Swap notebook: a 90-residue minibinder against an SRPBCC domain-containing protein

The target is an SRPBCC domain-containing protein from an Armatimonadota bacterium.

Target sequence: MNLQTVIIEREFAHPLEVIFRAFVDPEISTKWIAPDGFQCIENVNEARVGGISRTVLQDREGNTSVCEGNIIEFIENQEFEIEFWLQFGDFKIEGLKNKTTFKQSDLGTKVIVELLVPEGDFVTGATAGWNQSFDNLEKQLEQSS

Starting binder, the first working design: MISDEEFLNELMNTLGMAFAFYAYLLREENPDGDSDEELEKERKKMENELAILRAMLDNGYSREEIRKTAKEIKDERKKKMRELKKKLEQ

The two are predicted to dock like this:
């Protein structure tokens, strides 16, 4: 199976520390991480190298997808990297990675999500899903300000 | 009440998740590339299914009716995935 790097970027009109916290605090990320059609029903983030990261999304029919792994890099207000597996029912794909970088920009904060996922249809799905999650985060930040 | 765009995104996301795992299993079964033709056929089938769901919305079907059709599509795909998994385990 071939893995492919996909990059999803978004600039947010908010301070870097606010955006970073929105990613690493599971009480906050629970509110925005799920793309349309899914609900986040479990969210764990032990924000340190060696810590566990686990997100469980559930669709309206009760089907779950699990994104779980270990944090292999964590630099406060700069970046983190997670080596993870995806599970959908009885089907599991391992050896995936998410490296997320936070950079100060003129308008606020630029977030760069670099994923290592199976080529093809996962790339398309990951791109669409992350952009929807980013839309949700933008809405949440506007409502919370 | 969510917008029609948000509703269609829900359908696309949940069908797309199942399809991505199905595509992964097809490649695992036929790593030599023989799966590319079957996968393209299945991708076109999914594109047609999504077009049908959108057409149902445009023609006044209720969201409940459309979700039921989407559920049937997902259930059939999950059935195919289980069959592939059994083949891979044998």
């Amino acid at each position: 199976m071939n893995l492919q790097t996909v990059i999803i970027e978004r600039e947010f009109a908010h301070p870097l520390e606010v955006i970073f916290r929105a990613f690493v605090d599971p009480e906050i990320s629970t509110k925005w991480i799920a793309p349309d059609g899914f609900q986040c029903i479990e969210n764990v983030n032990e924000a340190r190298v060696g810590g566990i990261s686990r997100t469980v999304l559930q669709d309206r029919e009760g089907n779950t997808s699990v994104c779980e792994g270990n944090i292999i890099e964590f630099i406060e207000n700069q970046e983190f990297e997670i080596e993870f597996w995806l599970q959908f029912g009885d089907f599991k794909i391992e050896g995936l990675k998410n490296k997320t970088t936070f950079k100060q920009s003129d308008l606020g904060t630029k977030v760069i999500v670099e994923l290592l996922v199976p080529e093809g249809d996962f790339v398309t799905g990951a791109t669409a899903g992350w952009n929807q999650s980013f839309d949700n985060l933008e809405k949440q930040l506007e409502q919370s300000s | 009440m969510i917008s029609d765009e948000e509703f269609l995104n829900e359908l696309m996301n949940t069908l797309g998740m199942a399809f991505a795992f199905y595509a992964y299993l097809l490649r695992e079964e036929n790593p030599d590339g023989d799966s590319d033709e079957e996968l393209e056929k299945e991708r076109k089938k999914m594109e047609n299914e999504l077009a049908i769901l959108r057409a149902m919305l445009d023609n006044g079907y209720s969201r409940e009716e459309i979700r039921k059709t989407a559920k049937e599509i997902k259930d059939e795909r999950k059935k195919k995935m289980r069959e592939l998994k059994k083949k891979l385990e044998q």

Every structure here, and the direction of every binding change, is a computer prediction that no measurement has confirmed.

1. Computed R27→E + M81→I vs. the working design: predicted negative for binding. The working design stays as it is. On helix 1, R27 hydrogen-bonds to the backbone of the target's E119; E27 instead sits near that residue with a matching negative charge, and touches the target's M1. On helix 3, M81 packs against the target's F88 and F91, while I81 keeps only F88. Charge repulsion at E119 is a plausible cause, but the two swaps are not separated.

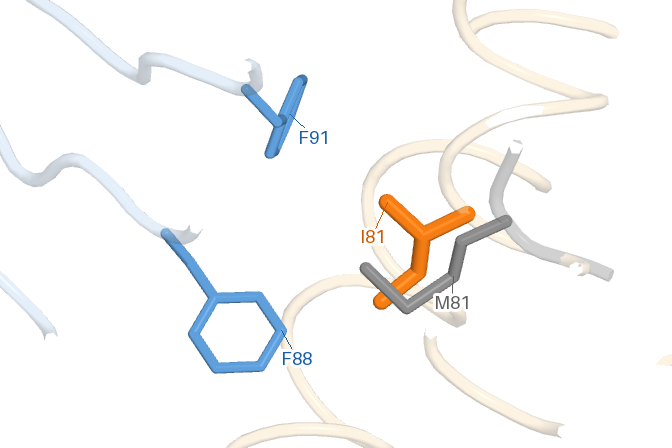
M81→I beside the target's F88 and F91, with the old side chain in gray, the new one in orange and the target's residues in blue. These views use one predicted model apiece and draw its polar contacts as dashes; a bond that most other predictions lack is treated as absent in the text.

2. Binding is evaluated by computation for E6→L + N9→T, both on helix 1, which together neither help nor hurt binding. The pair is not carried forward. E6 makes only marginal contact with the target's D36 and K139, and L6 settles against D36. N9 does the reverse: it packs on D36, but the shorter T9 hardly reaches it. One contact gained and one lost may roughly cancel.

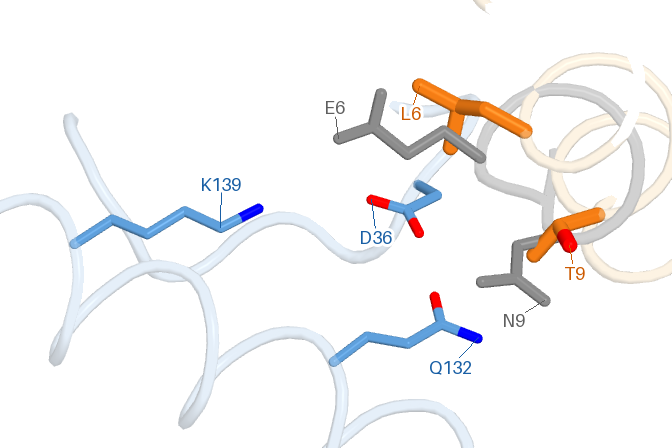
E6→L and N9→T near the target's D36, Q132 and K139.

3. With E10→M on helix 1, this binder is predicted to grip the target worse. The working design keeps E10. That glutamate lies against the target's D36 and G37 and forms a salt bridge with the target's R60. M10 still covers D36 and G37 but has no charge to offer R60. Since this swap is made alone, the drop belongs to it, and the lost salt bridge is the likely reason.

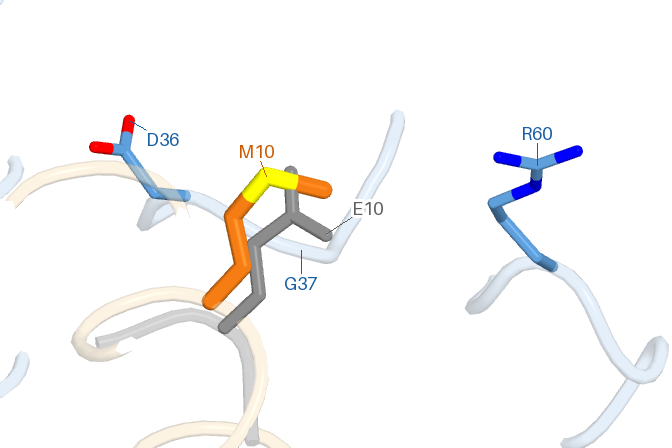
E10→M near the target's D36, G37 and R60.

4. Computed Y24→V vs. the working design: predicted positive for binding. V24 is carried forward. Y24, on helix 1, packs on the target's M1, I93 and P118. The smaller valine gives up M1, keeps I93 and P118, and adds F91 and F122. This swap also stands alone, so the gain is its own. A compact, fully nonpolar side chain probably suits this greasy patch better than a large one carrying a hydroxyl.

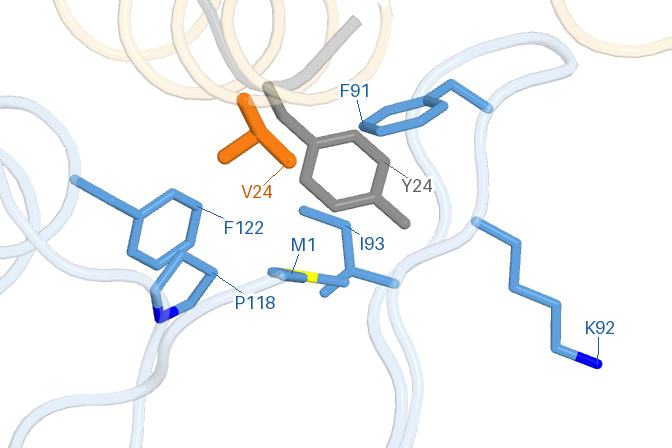
Y24→V among the target's M1, F91, K92, I93, P118 and F122.

5. Binding is evaluated by computation for K74→H, which neither helps nor hurts binding. The working design retains K74. This helix 3 lysine forms salt bridges with the target's D59 and E61. H74 loses both and hydrogen-bonds to the target's N63 instead. The new polar contact may make up for the lost charge pairing, which would suggest that the lysine is replaceable here.

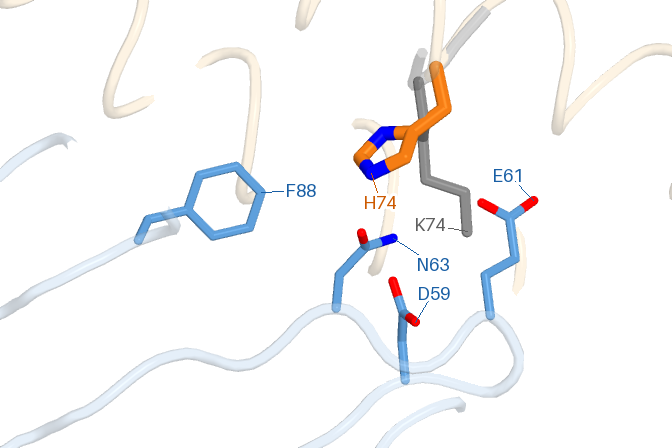
K74→H near the target's D59, E61, N63 and F88.

6. With V24→L + L25→W on helix 1, this binder is predicted to grip the target much worse. Neither swap is kept. L24 stays on the target's I93 and P118 and regains M1, but loses the F91 and F122 contacts that V24 makes. W25 packs on F91, just as L25 does. The extra bulk may fit poorly at one or both positions, though the pair cannot say which.

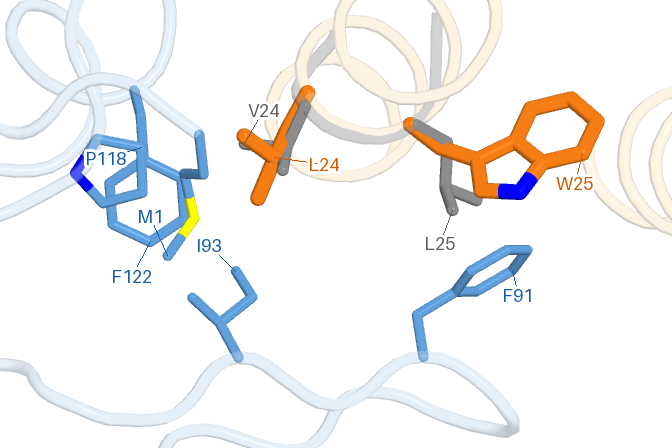
V24→L and L25→W near the target's M1, F91, I93, P118 and F122.

7. Computed T14→K + L25→Y + M81→A vs. the working design: predicted positive for binding. All three swaps are carried forward. On helix 1, T14 rests on the target's G37, F38 and D59; K14 trades these for a salt bridge with the target's E61. Y25 holds F91 as L25 does. On helix 3, A81 keeps F91 but lets go of F88. The new charge pair is the clearest gain, although the credit has to be shared among the three.

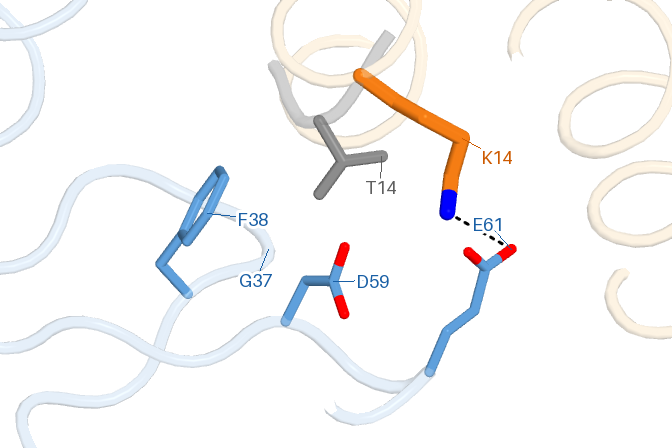
T14→K near the target's G37, F38, D59 and E61.

8. Binding is evaluated by computation for E10→R + E28→Q + R82→Q, which hurts binding badly. The working design is unchanged. Before the swaps, E10 pairs with the target's R60 and E28 touches the target's M1, both from helix 1, while R82 on helix 3 pairs with D90 and lies on F91. The changed binder has no reliably predicted placement, so its contacts cannot be read. Still, R10 would bring positive charge to a site where E10 meets a positive residue.

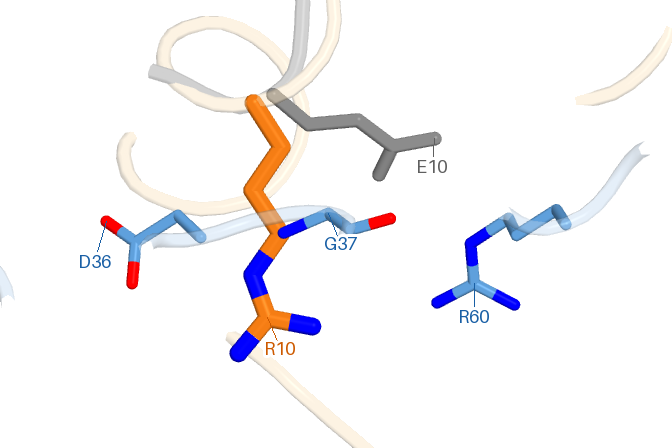
E10→R near the target's D36, G37 and R60, with the variant laid onto the earlier design's pose.

9. With E6→P + E10→Q on helix 1, this binder is predicted to grip the target much worse. Both glutamates stay. E6 now forms a salt bridge with the target's K139 while lying close to the like-charged D36; P6 only grazes D36. Q10 covers D36 and G37 but loses the salt bridge with R60. Losing two charge pairs at once may explain the fall, and a proline can also disturb a helix, so the shares stay unknown.

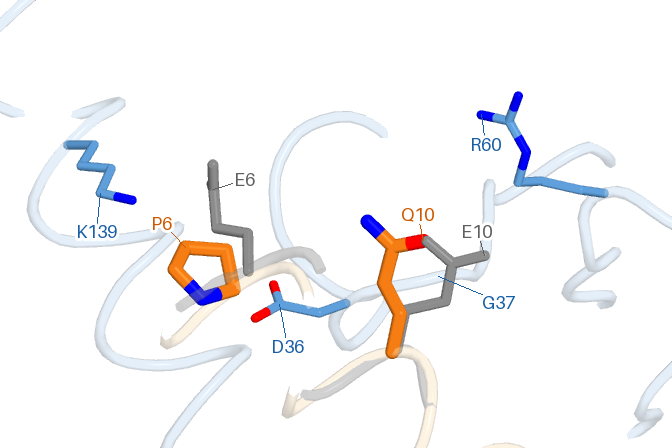
E6→P and E10→Q near the target's D36, G37, R60 and K139.

10. Computed K14→F + R43→Y vs. the working design: predicted negative for binding. The swaps are set aside. K14, on helix 1, has its salt bridge with the target's E61; F14 lies against D59 and E61 without pairing with either charge. R43, on helix 2, has a salt bridge with the target's D121, which Y43 hardly meets. Both swaps take positive charge away from acidic target residues, a likely cause that the pair shares.

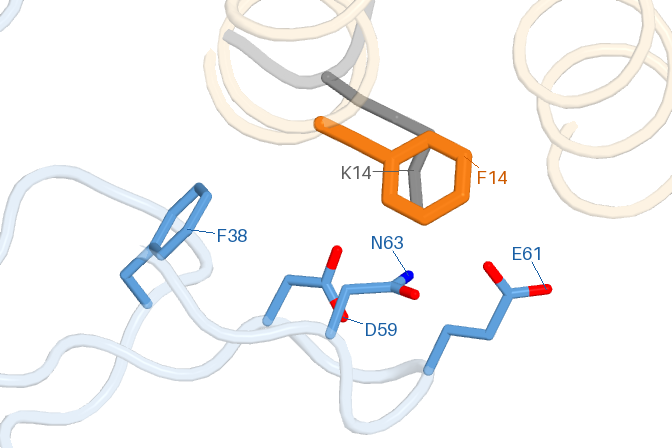
K14→F near the target's F38, D59, E61 and N63.

11. Binding is evaluated by computation for E6→Q + K78→I, which helps binding. Both swaps join the working design. On helix 1, Q6 still packs on the target's D36, without the like charge that E6 holds there, but also without the salt bridge to K139. On helix 3, K78 lies over F88 and F91, and I78 keeps F91. Easing the repulsion at D36 and placing a nonpolar side chain against a phenylalanine could each contribute; the round does not divide the credit.

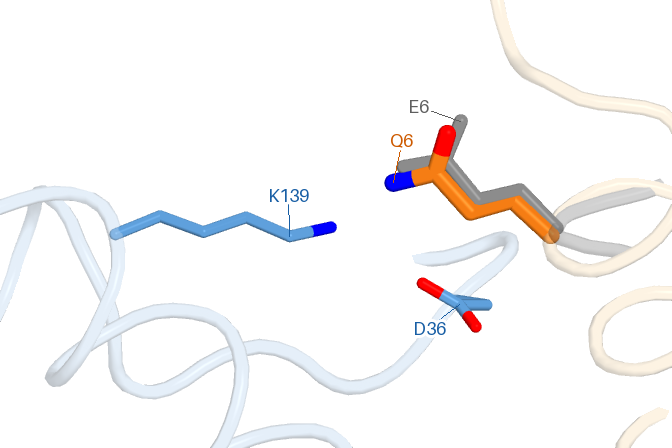
E6→Q near the target's D36 and K139.

12. With N13→L + R67→P, this binder is predicted to grip the target much worse. The working design keeps N13 and R67. On helix 1, N13 hydrogen-bonds to the backbone of the target's D36 and to Q132. L13 packs on P35, A128 and Q132 but can make neither hydrogen bond with its side chain. On helix 3, R67 packs on R60 despite the like charge, and P67 has no lasting contact. The lost hydrogen bonds probably matter, but the proline clouds the reading.

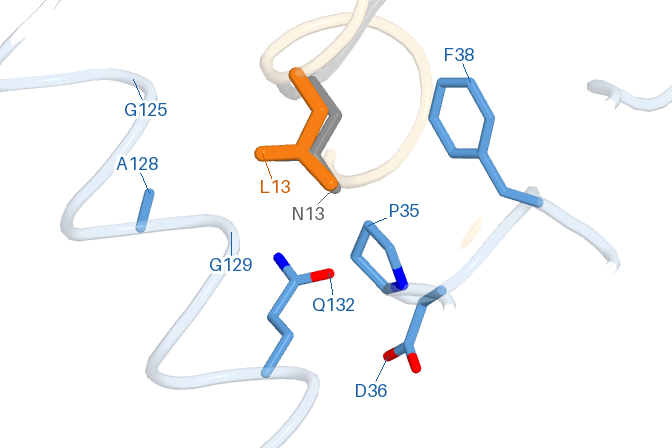
N13→L near the target's P35, D36, F38, G125, A128, G129 and Q132.

13. Computed Q6→D + R43→P + I78→N vs. the working design: predicted strongly negative for binding. None is adopted. On helix 1, D6 sets a negative charge near the target's D36, where Q6 packs without one. On helix 2, P43 loses the R43 salt bridge with D121 and finds no steady replacement. On helix 3, N78 still touches F91, but as a polar group. Unfavorable charge changes at D36 and D121 offer a reasonable explanation, with no single swap to blame.

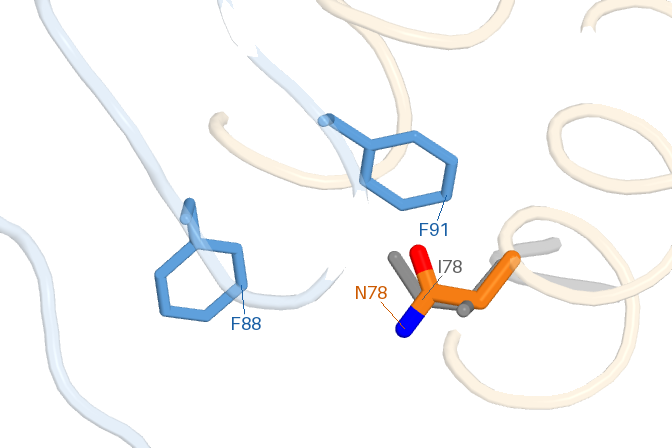
I78→N near the target's F88 and F91.

14. Binding is evaluated by computation for M17→L + A20→M + E28→Y, all on helix 1, which hurts binding. The working design stands. Each new side chain keeps its predecessor's partners: position 17 on the target's F88, position 20 on D121 and F122, position 28 on M1. Nearby, F21 loses F122 and A23 loses D121. These small shifts don't fully explain the result, and the culprit cannot be singled out.

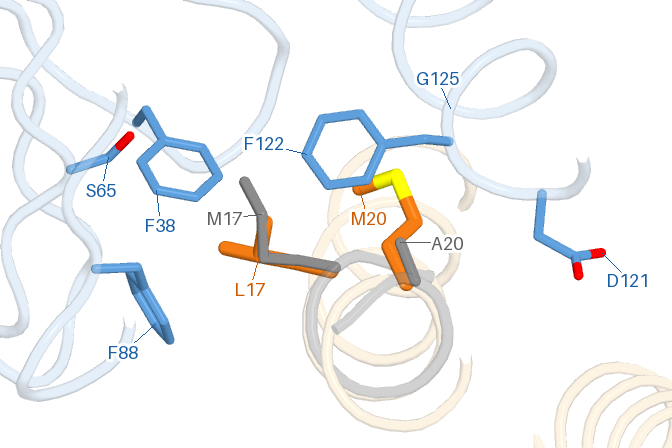
M17→L and A20→M near the target's F38, S65, F88, D121, F122 and G125.

15. With M17→Q + A23→L on helix 1, this binder is predicted to grip the target much worse. M17 and A23 remain. Q17 stays on the target's F88 and adds a hydrogen bond to S65, while L23 rests on D121 as A23 does. Around them, F19 loses D121 and F21 loses L86. A polar side chain against F88 may cost more than its hydrogen bond returns, but the leucine's part is unknown.

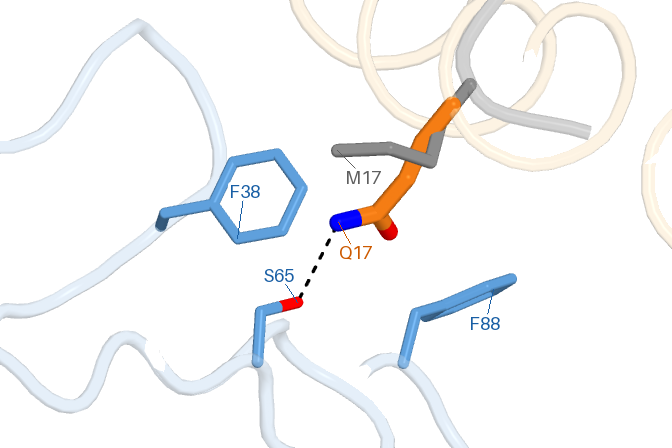
M17→Q near the target's F38, S65 and F88.

16. Computed E10→Y + R67→K + R82→K vs. the working design: predicted strongly negative for binding. All three are dropped. On helix 1, Y10 spreads over the target's G37, F38, D59 and R60 and hydrogen-bonds to R60's backbone, yet the salt bridge from E10 is gone. On helix 3, K67 loses R67's packing on R60, while K82 keeps R82's salt bridge with D90 and its contact with F91. Wider contact at position 10 apparently doesn't repay the lost charge pair, though the other swaps may add to the damage.

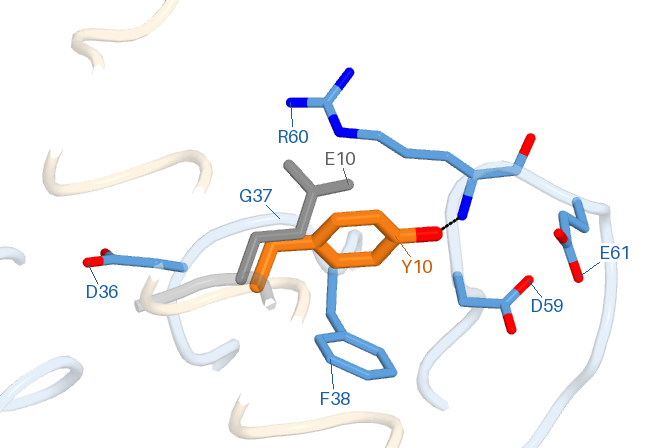
E10→Y near the target's D36, G37, F38, D59, R60 and E61.

17. Binding is evaluated by computation for I2→A + F21→N + K74→F, which hurts binding. The working design is kept. I2, in a loop, barely meets the target's R60, and A2 has no steady contact. On helix 1, F21 packs on L86, F88, F91, I93 and F122; N21 holds only F91. On helix 3, F74 exchanges K74's salt bridge with E61 for packing on N63 and F88. Losing the large nonpolar side chain at 21 is a likely cause, though not an isolated one.

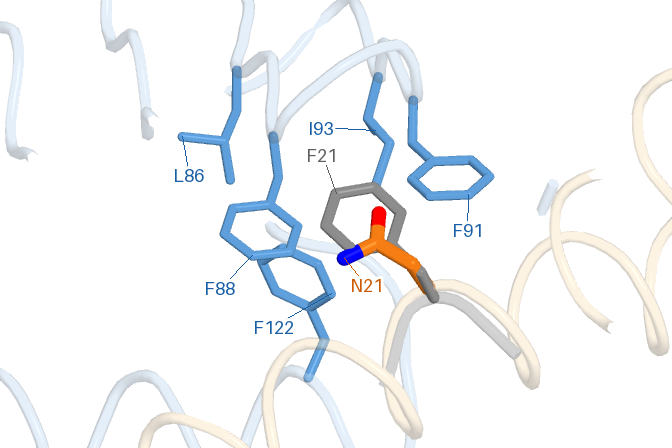
F21→N among the target's L86, F88, F91, I93 and F122.

The overall best is the working design from round 11, which carries E6→Q, T14→K, Y24→V, L25→Y, K78→I and M81→A. It is predicted to bind far better than the starting binder.

Final sequence: MISDEQFLNELMNKLGMAFAFYAVYLREENPDGDSDEELEKERKKMENELAILRAMLDNGYSREEIRKTAKEIKDERIKKARELKKKLEQ

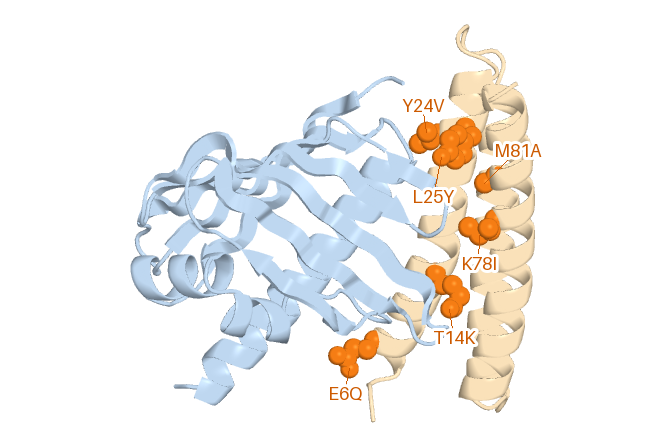
The whole final complex, with the target in pale blue, the binder in pale orange and the side chains that differ from the start as orange spheres.

What this target wants from a binder, as far as the predictions go, is a greasy helix face bordered by well-matched charges.

The nonpolar center is F21 on helix 1, set among the target's L86, F88, F91, I93 and F122. The predictions favor keeping it large and nonpolar. Beside it, position 24 favors compact valine over tyrosine, the clearest lesson here because that swap is tested alone; leucine fares badly, but only alongside W25. M17 covers F88, and both of its replacements sit in losing combinations. Tyrosine at 25, isoleucine at 78 and alanine at 81 all meet F91 and arrive in winning combinations, so their separate worth is unproven.

At the rim, position 10 wants a negative charge facing the target's R60. Methionine alone weakens predicted binding, and every other replacement tried there loses too, in company. Positive side chains suit the target's acidic residues: K14 at E61, R43 at D121 and R82 at D90. K74 also pairs with E61, but histidine does about as well. N13 appears useful for its hydrogen bonds to D36 and Q132. At position 6, near D36, neutral glutamine is in a winning pair and aspartate in a losing set.

What to avoid, then, is negative charge near D36 or E119, loss of the negative charge facing R60, polar side chains in the phenylalanine patch, and proline within the helices. Except at position 10, these warnings rest on combined swaps and deserve testing one at a time.